Designing an antibody against Tail protein X

The target was Tail protein X, from bacteria. Its binding site combined a helical surface with a proline-rich loop.

Target sequence: MTQAYLEHITKPGERWDLIAYRYYGNAKLLHHILKANPNMLCNPDRPVPLILEPGITLRIPVLEQAQIEAVRLPPWKQGAT

Starting antibody Fv: VH: QVQLVQSGAEVKKPGSSVKVSCKASGGTDIIYYISWVRQAPGQGLEWMGWILVMLDITNYAQKFQGRVIITADESSNTAYMELNSLKSEDTAVYYCAKTTVFNYDYSSPGSNEIRQIWGQGTMVTVSS VL: DIVLTQTPLSLPVSLGDQASISCRSSQSLLDSDGNNWLHWYLQKPGQSPKLLIYKASNRSSGVPDRFSGSGSGTDFTLKISRVEAEDLGVYFCSQSLNNNSKTFGAGTKLELK

Structure prediction before any mutation:
């Protein structure tokens, strides 16, 4: 019913696509994060910097496993300690 | 090579509606804006609204709120602008424009360059 | 509504002349971060508009350095140092300070004498 969210506070040099990779294992899912943080959007004449300033609080929607099921562990992590 | 191709010219009667299409081809962007701007004959430009494709977020100019509907079909890379309750003053060329959401130039990470392309325009004539 | 007033509305020139076009805003376009949300477009005859200058003074990619933008707050200027035939057309200023209130000036027609 209610969408669940995690909180992410940015550190220097973080990127929208790499944050999506961190939480979902797929950088192409960044649109879920962007939609959850509409205050970061302005208008077509003001592009969003891909690299985020530090100290920004982002809402990270918790996705169903089916939404991220294309994500796989890298081969070198599939059995390693 | 991104191109925007708009639907052909239309002649409409007052009180009817028009729906103009804008097909983006040749691009790889997943998330982008499509803006709609019109130009009456011999007049300046007038912004109507935009859609943020993939996110399905829209914003409309106050003048057109309640008369304009901007939509997109992601599977066909086509955006649409529908203008209802047409009047003679709605006679204009209607343009779409595509703008990237992110600054993707990693060699210039601080760049805020506006990158946009325009469709060829669609003439809509409203006459009785 | 933010109103943009362009002057002149028509600017006859000879090739090689300097040209100067003014845009005045009814409200300041300077935001708290120091950005001026004023842009310049050129619409050549029979063509769609094309962005020339963004954020008052930044040239878009591919725009020759003979084009320059200046100004802040409410008063802005576009200059062309040596007009060429490909520069002829209608110049519009535009503002995008707020998300749902983008407006354009009435245009300045740059044309041969």
């Amino acid at each position: 019913m209610t969408q669940a969210y995690l909180e992410h506070i940015t550190k220097p040099g973080e990127r929208w696509d790499l944050i999506a990779y961190r939480y979902y294992g797929n950088a192409k899912l960044l649109h879920h994060i962007l939609k959850a943080n509409p205050n970061m959007l302005c208008n077509p004449d003001r592009p969003v910097p891909l690299i985020l300033e530090p100290g920004i609080t982002l809402r990270i929607p918790v996705l169903e496993q089916a939404q991220i099921e294309a994500v796989r562990l890298p081969p070198w992590k599939q059995g390693a300690t | 090579q991104v191109q925007l191709v708009q639907s052909g010219a239309e002649v409409k009667k007052p009180g009817s509606s028009v729906k103009v299409s804008c097909k983006a081809s040749g691009g790889t962007d997943i998330i982008y804006y499509i803006s709609w701007v019109r130009q009456a004959p011999g007049q300046g430009l007038e912004w109507m609204g935009w859609i943020l494709v993939m996110l399905d977020i829209t914003n409309y100019a106050q003048k057109f709120q309640g008369r304009v509907i901007i939509t997109a079909d992601e599977s066909s890379n086509t955006a649409y602008m529908e203008l209802n309750s047409l009047k003679s003053e709605d006679t204009a060329v209607y343009y779409c424009a595509k703008t990237t959401v992110f600054n993707y130039d990693y060699s210039s990470p601080g760049s805020n360059e506006i990158r946009q392309i325009w469709g060829q325009g669609t003439m809509v004539t409203v006459s009785s | 509504d933010i109103v943009l007033t362009q002057t002149p509305l028509s600017l006859p020139v000879s090739l090689g002349d300097q040209a100067s076009i003014s845009c005045r805003s009814s409200q300041s376009l300077l935001d708290s971060d120091g950005n001026n949300w004023l842009h310049w477009y050129l619409q050549k005859p029979g063509q769609s508009p094309k962005l020339l200058i963004y954020k008052a003074s930044n040239r878009s990619s591919g725009v020759p350095d003979r084009f320059s933008g200046s100004g802040s707050g409410t008063d802005f200027t576009l200059k062309i140092s040596r007009v060429e035939a490909e520069d002829l057309g209608v110049y519009f200023c535009s503002q995008s300070l707020n998300n749902n209130s983008k407006t354009f000036g009435a245009g300045t027609k740059l044309e041969l004498k």

Antibody residues carry HC (heavy chain) or LC (light chain), and unprefixed residues are the target's. Numbering is sequential along each chain.

Initially, HC loops CDR-H1 and CDR-H2 covered the helical residues L30, H31, L34 and K35, while CDR-H3 reached W16, V48 and L50. Both chains met the loop around P44 and D45. Every structure and outcome here was computed, and none was confirmed by experiment. Each variant was compared with its parent, the best design up to that point.

1. HC I31H with HC L52W was predicted to bind far worse. The isoleucine had rested against L30, H31 and L34, whereas histidine only grazed L30. Tryptophan traded L41 for L34 and C42, and HC M54 and HC L55 lost helix contacts. Both added polarity and crowding may have hurt.

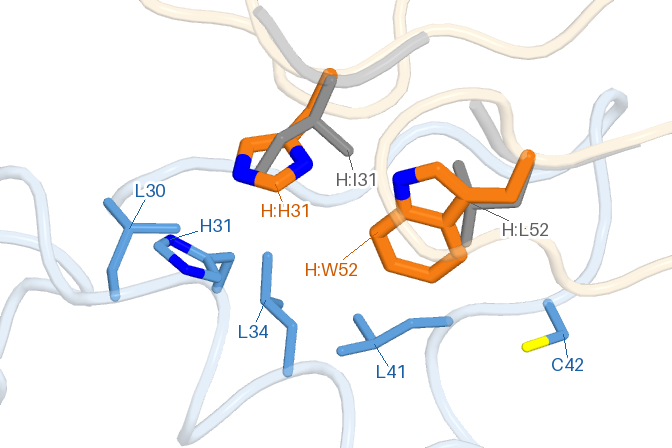
HC I31H and HC L52W near L30, H31, L34, L41 and C42, with old side chains gray, new ones orange and target residues blue. Throughout, dashed lines are the polar contacts of just the one model drawn; some don't hold up in repeat predictions, and the text doesn't count them.

2. Pairing HC I31H with HC F102W was strongly disfavored by the calculation. The phenylalanine had nestled among W16, L30, L34, V48 and L50. The variant could not be placed reliably, so its contacts offered no explanation.

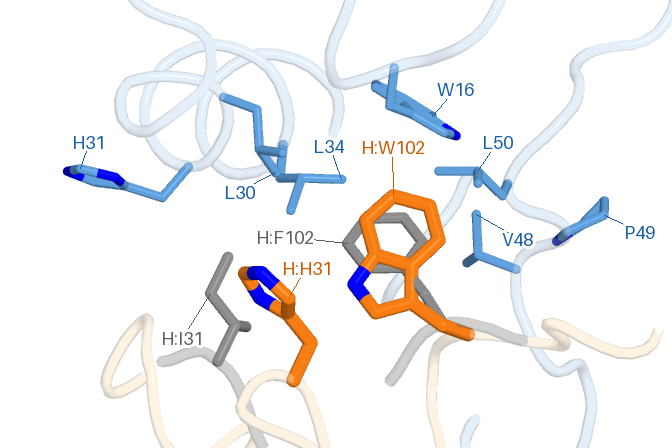
HC F102W and HC I31H with W16, L30, L34, V48 and L50.

3. The predicted effect of HC L55I with LC S96F was positive. Isoleucine kept the packing against L34 and K35 but lost a backbone hydrogen bond. Phenylalanine gave up serine's hydrogen bond to D45 and spread across N43, P44 and D45, while LC H39 gained a bond to the D45 backbone. Broader loop coverage plausibly helped, and this variant became the parent.

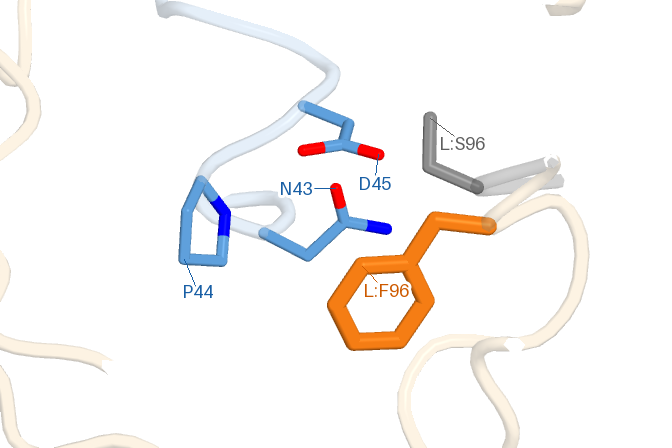
LC S96F beside N43, P44 and D45, with the old binder overlaid on the new pose.

4. HC F102E with HC N112Q left predicted binding about the same. Glutamate lost the phenylalanine's hydrophobic contacts, but glutamine reached I51, and a shifted pose brought HC I30 onto L30 and HC I31 onto W16. Gains may have offset losses, and the parent was retained.

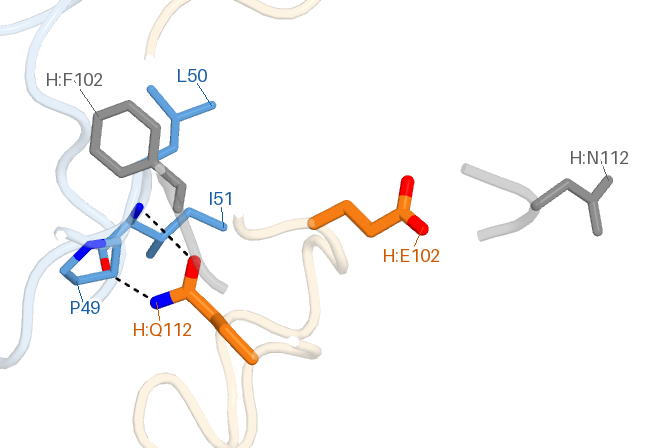
HC F102E and HC N112Q near P49, L50 and I51.

5. The calculation disfavored HC T99S with HC V101K. Serine still touched P44. Lysine preserved valine's contacts with V48 and added a hydrogen bond to the M40 backbone, so the contacts did not explain the decline.

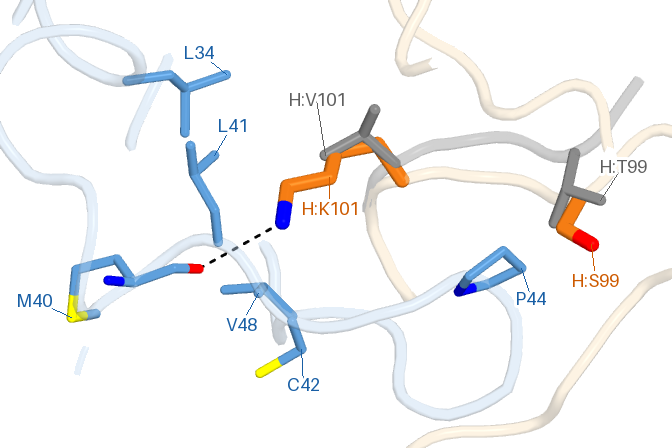
HC V101K and HC T99S near M40, P44 and V48.

6. Together, HC M54I, HC V101K and HC I114F were predicted to bind better. The pose shifted, and HC position 54 moved from H31 to L30 and L34. Lysine lay along P47 and P49, pairing backbones with L50, while phenylalanine met D45 and P47 from a position that lacked steady contact in the parent. HC I31 gained W16 as HC F102 lost it. All three substitutions were carried forward. Since the lysine had also appeared in a disfavored variant, its value probably depended on its surroundings.

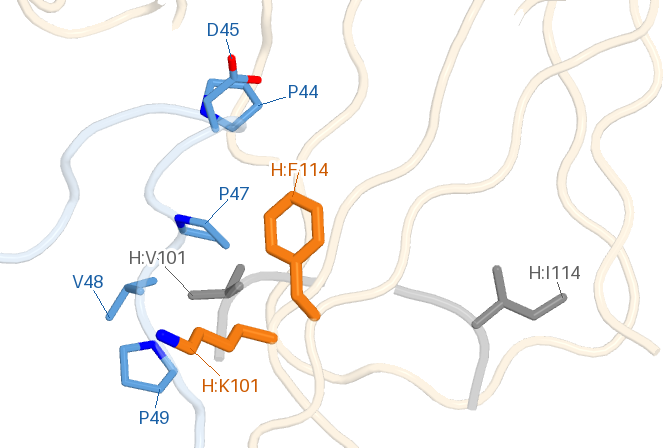
HC V101K and HC I114F near D45, P47, V48 and P49.

7. HC T99M with the reversion LC F96S had a negative predicted effect. Methionine touched P44 but lost threonine's contact with P47. Serine recovered its hydrogen bond to D45 while giving up packing on N43 and P44. Thinner coverage of the prolines was a likely cost.

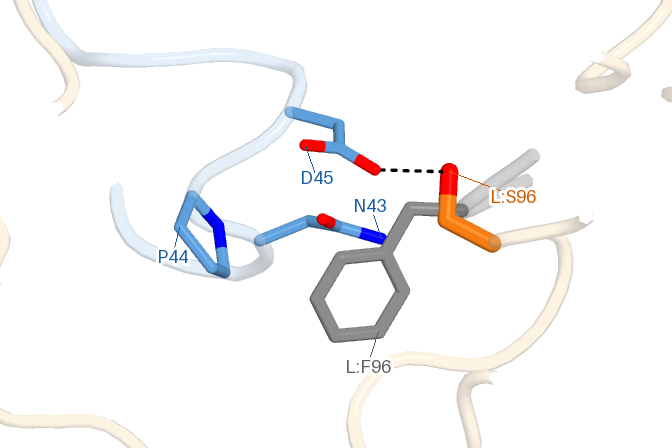
LC F96S beside N43, P44 and D45.

8. The variant carrying HC K101T and HC N112S was predicted to bind worse. Threonine bonded to the V48 backbone but lost lysine's contacts with P47, P49 and L50. Serine kept neither of asparagine's contacts, with P49 and I51. The shorter side chains apparently could not span this stretch.

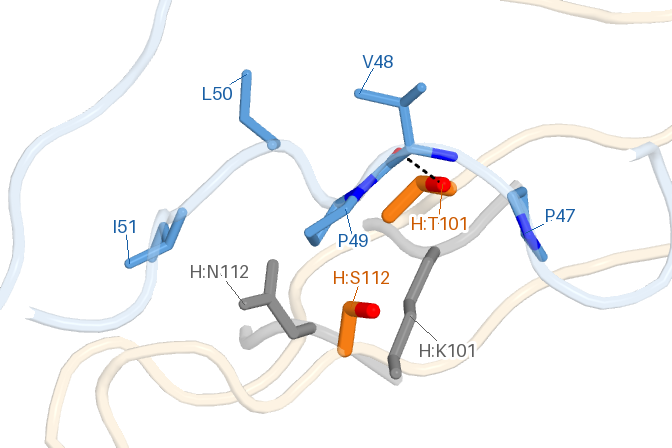
HC K101T and HC N112S along P47 through I51.

9. HC S35R, HC I54L and HC T99F were heavily disfavored by the calculation. No dependable pose emerged. The small serine and threonine had sat near P44, so arginine and phenylalanine may have overfilled that space, though leucine's role at the helix remained unknown.

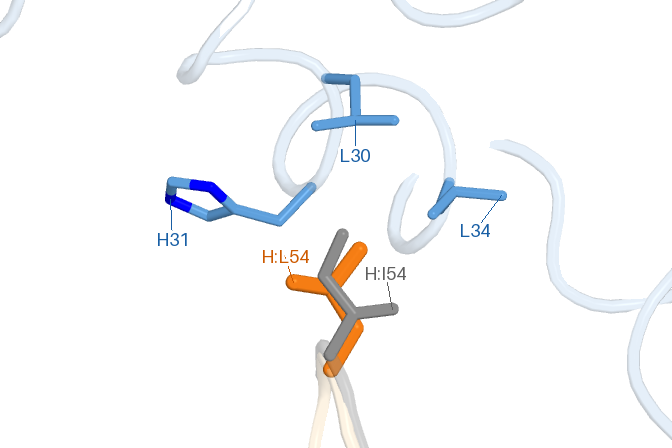
HC I54L with L30, H31 and L34.

10. For HC S35I, HC W50L and LC H39D, the predicted effect was strongly negative. Isoleucine settled against P44, but leucine lost tryptophan's contact with N43. Where histidine had packed against D45 and bonded to its backbone, aspartate put one negative charge beside another, suggesting repulsion.

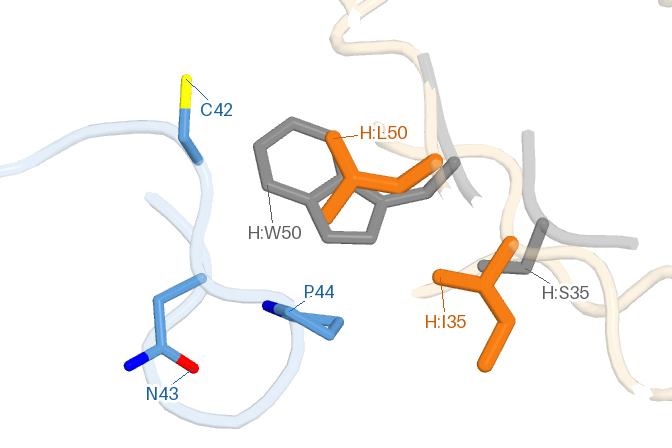
HC W50L and HC S35I near C42, N43 and P44.

11. Combining HC Y33I, HC K101H and HC F102G gave far worse predicted binding. Tyrosine had packed broadly across the loop and hydrogen-bonded to the L41 and V48 backbones, whereas isoleucine reached only P44. Histidine retained P47 and P49 without the L50 backbone bond, and glycine made no lasting contact. Losing tyrosine's ring and hydroxyl probably mattered, although that change was not isolated.

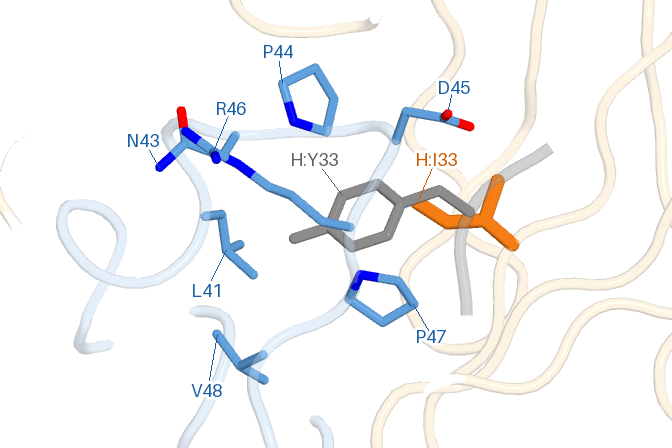
HC Y33I with L41, N43, P44, P47 and V48.

12. The calculation strongly disfavored HC I30H with LC W37N. Histidine merely brushed L30, where isoleucine had packed, and asparagine still touched R46. A small amide may have been a poor replacement for an aromatic face against arginine, but the contacts only partly explained so large a drop.

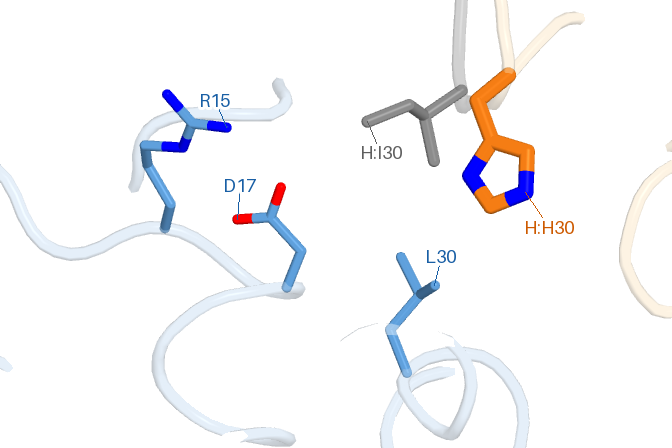
HC I30H near R15, D17 and L30.

13. HC T99V with LC F96Q was roughly neutral in the calculation. Valine, similar in shape to threonine, kept both P44 and P47. Glutamine lost phenylalanine's contact with P44 but retained N43 and D45, adding a backbone hydrogen bond to the latter. An aromatic ring therefore seemed optional here. The parent stayed unchanged.

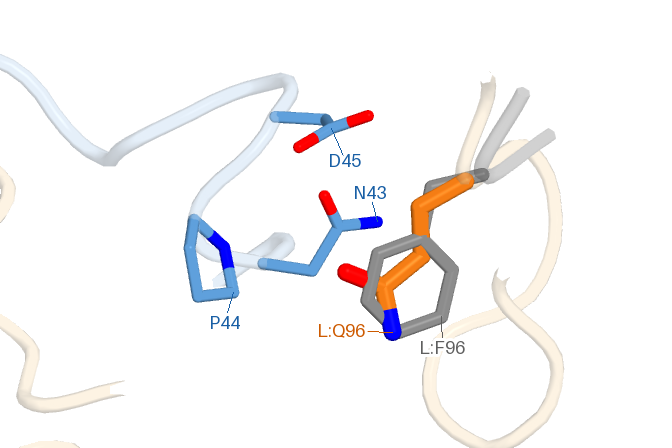
LC F96Q beside N43, P44 and D45.

14. HC I57K with LC N99D was favored by the calculation. Lysine only skimmed L41, from a position previously without steady contact. Aspartate kept asparagine's hydrogen bond to N43 but released C42, which HC Y33 picked up as it lost its bond to L41. This rearrangement may have helped, though the cause was unclear. Both substitutions were kept.

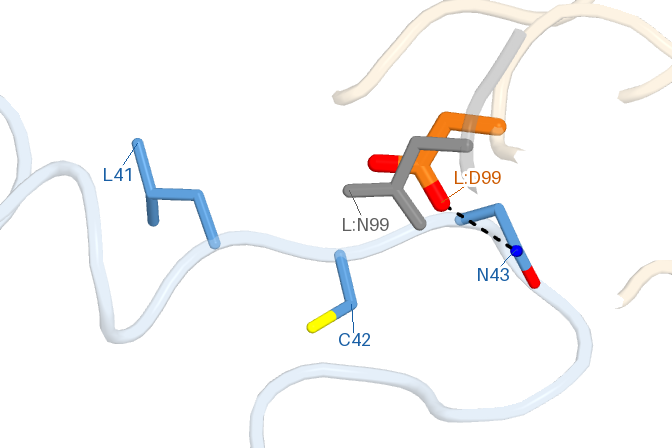
LC N99D near L41, C42 and N43.

15. HC Y33V, HC I54V and HC F102M had a large negative predicted effect. In a shifted pose, HC V33 held only P44, and HC V54 exchanged L30 and L34 for H31. Methionine met W16, V48 and L50, all of which HC I31 lost. The smaller valines probably left both loop and helix less well covered.

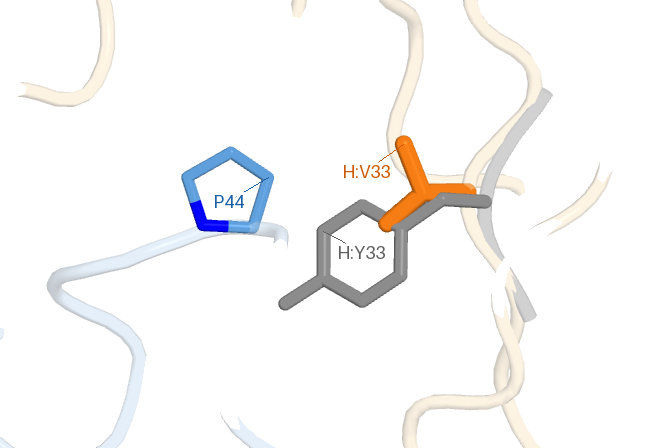
HC Y33V beside P44, with the old binder overlaid on the new pose.

16. With HC Y33M, HC F102L and LC H39K, the antibody was predicted to bind much worse. These substitutions replaced the tyrosine spanning the loop, the ring against L50 and I51, and the histidine bonded to D45. The pose was too uncertain to show which mattered.

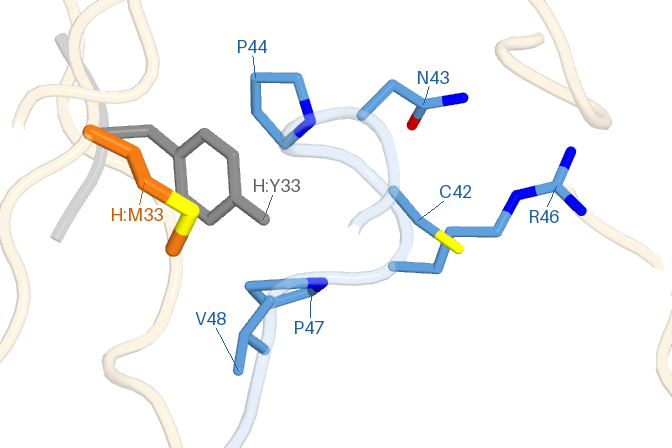
HC Y33M near C42, N43, P44, P47 and V48, with the variant overlaid on the parent's pose.

The best design was variant 14, predicted to bind far better than the start. It carried HC M54I, HC L55I, HC I57K, HC V101K, HC I114F, LC S96F and LC N99D.

Final sequence: VH: QVQLVQSGAEVKKPGSSVKVSCKASGGTDIIYYISWVRQAPGQGLEWMGWILVIIDKTNYAQKFQGRVIITADESSNTAYMELNSLKSEDTAVYYCAKTTKFNYDYSSPGSNEFRQIWGQGTMVTVSS VL: DIVLTQTPLSLPVSLGDQASISCRSSQSLLDSDGNNWLHWYLQKPGQSPKLLIYKASNRSSGVPDRFSGSGSGTDFTLKISRVEAEDLGVYFCSQFLNDNSKTFGAGTKLELK

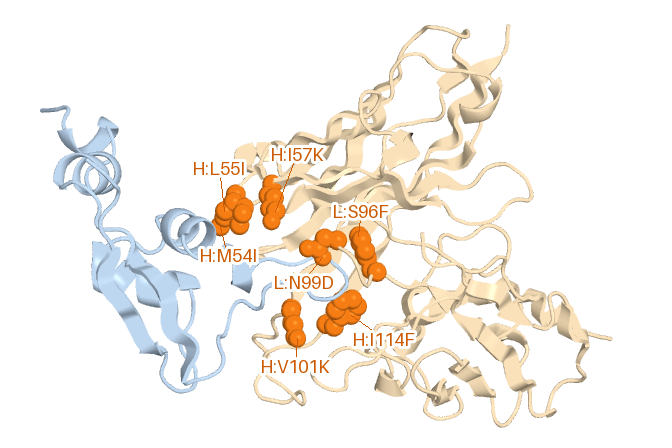
The final complex, with the target pale blue, the binder pale orange and side chains that differ from the start as orange spheres.

Because substitutions always came in groups, the preferences at individual positions remained inferences. On the helical surface around L30 and L34, the predictions favored branched hydrophobic side chains, with isoleucines at HC 30, 31, 54 and 55.

Along the loop, they favored broad packing combined with hydrogen bonds to the backbone. The aromatics HC Y33, HC W50 and HC F114 covered P44 and P47, alongside a compact threonine or valine at HC 99. Farther along, the long HC K101 suited the final pose, and the amide-bearing HC N112 reached I51. The favored designs also had LC H39 and LC K102 at D45, LC W37 against R46, and finally LC D99 at N43. Phenylalanine or glutamine served at LC 96.

The predictions disfavored variants that put histidine at HC 30 or 31, replaced HC Y33, added bulk at HC 35 or 99, shortened HC K101 and HC N112, or placed an acid beside D45.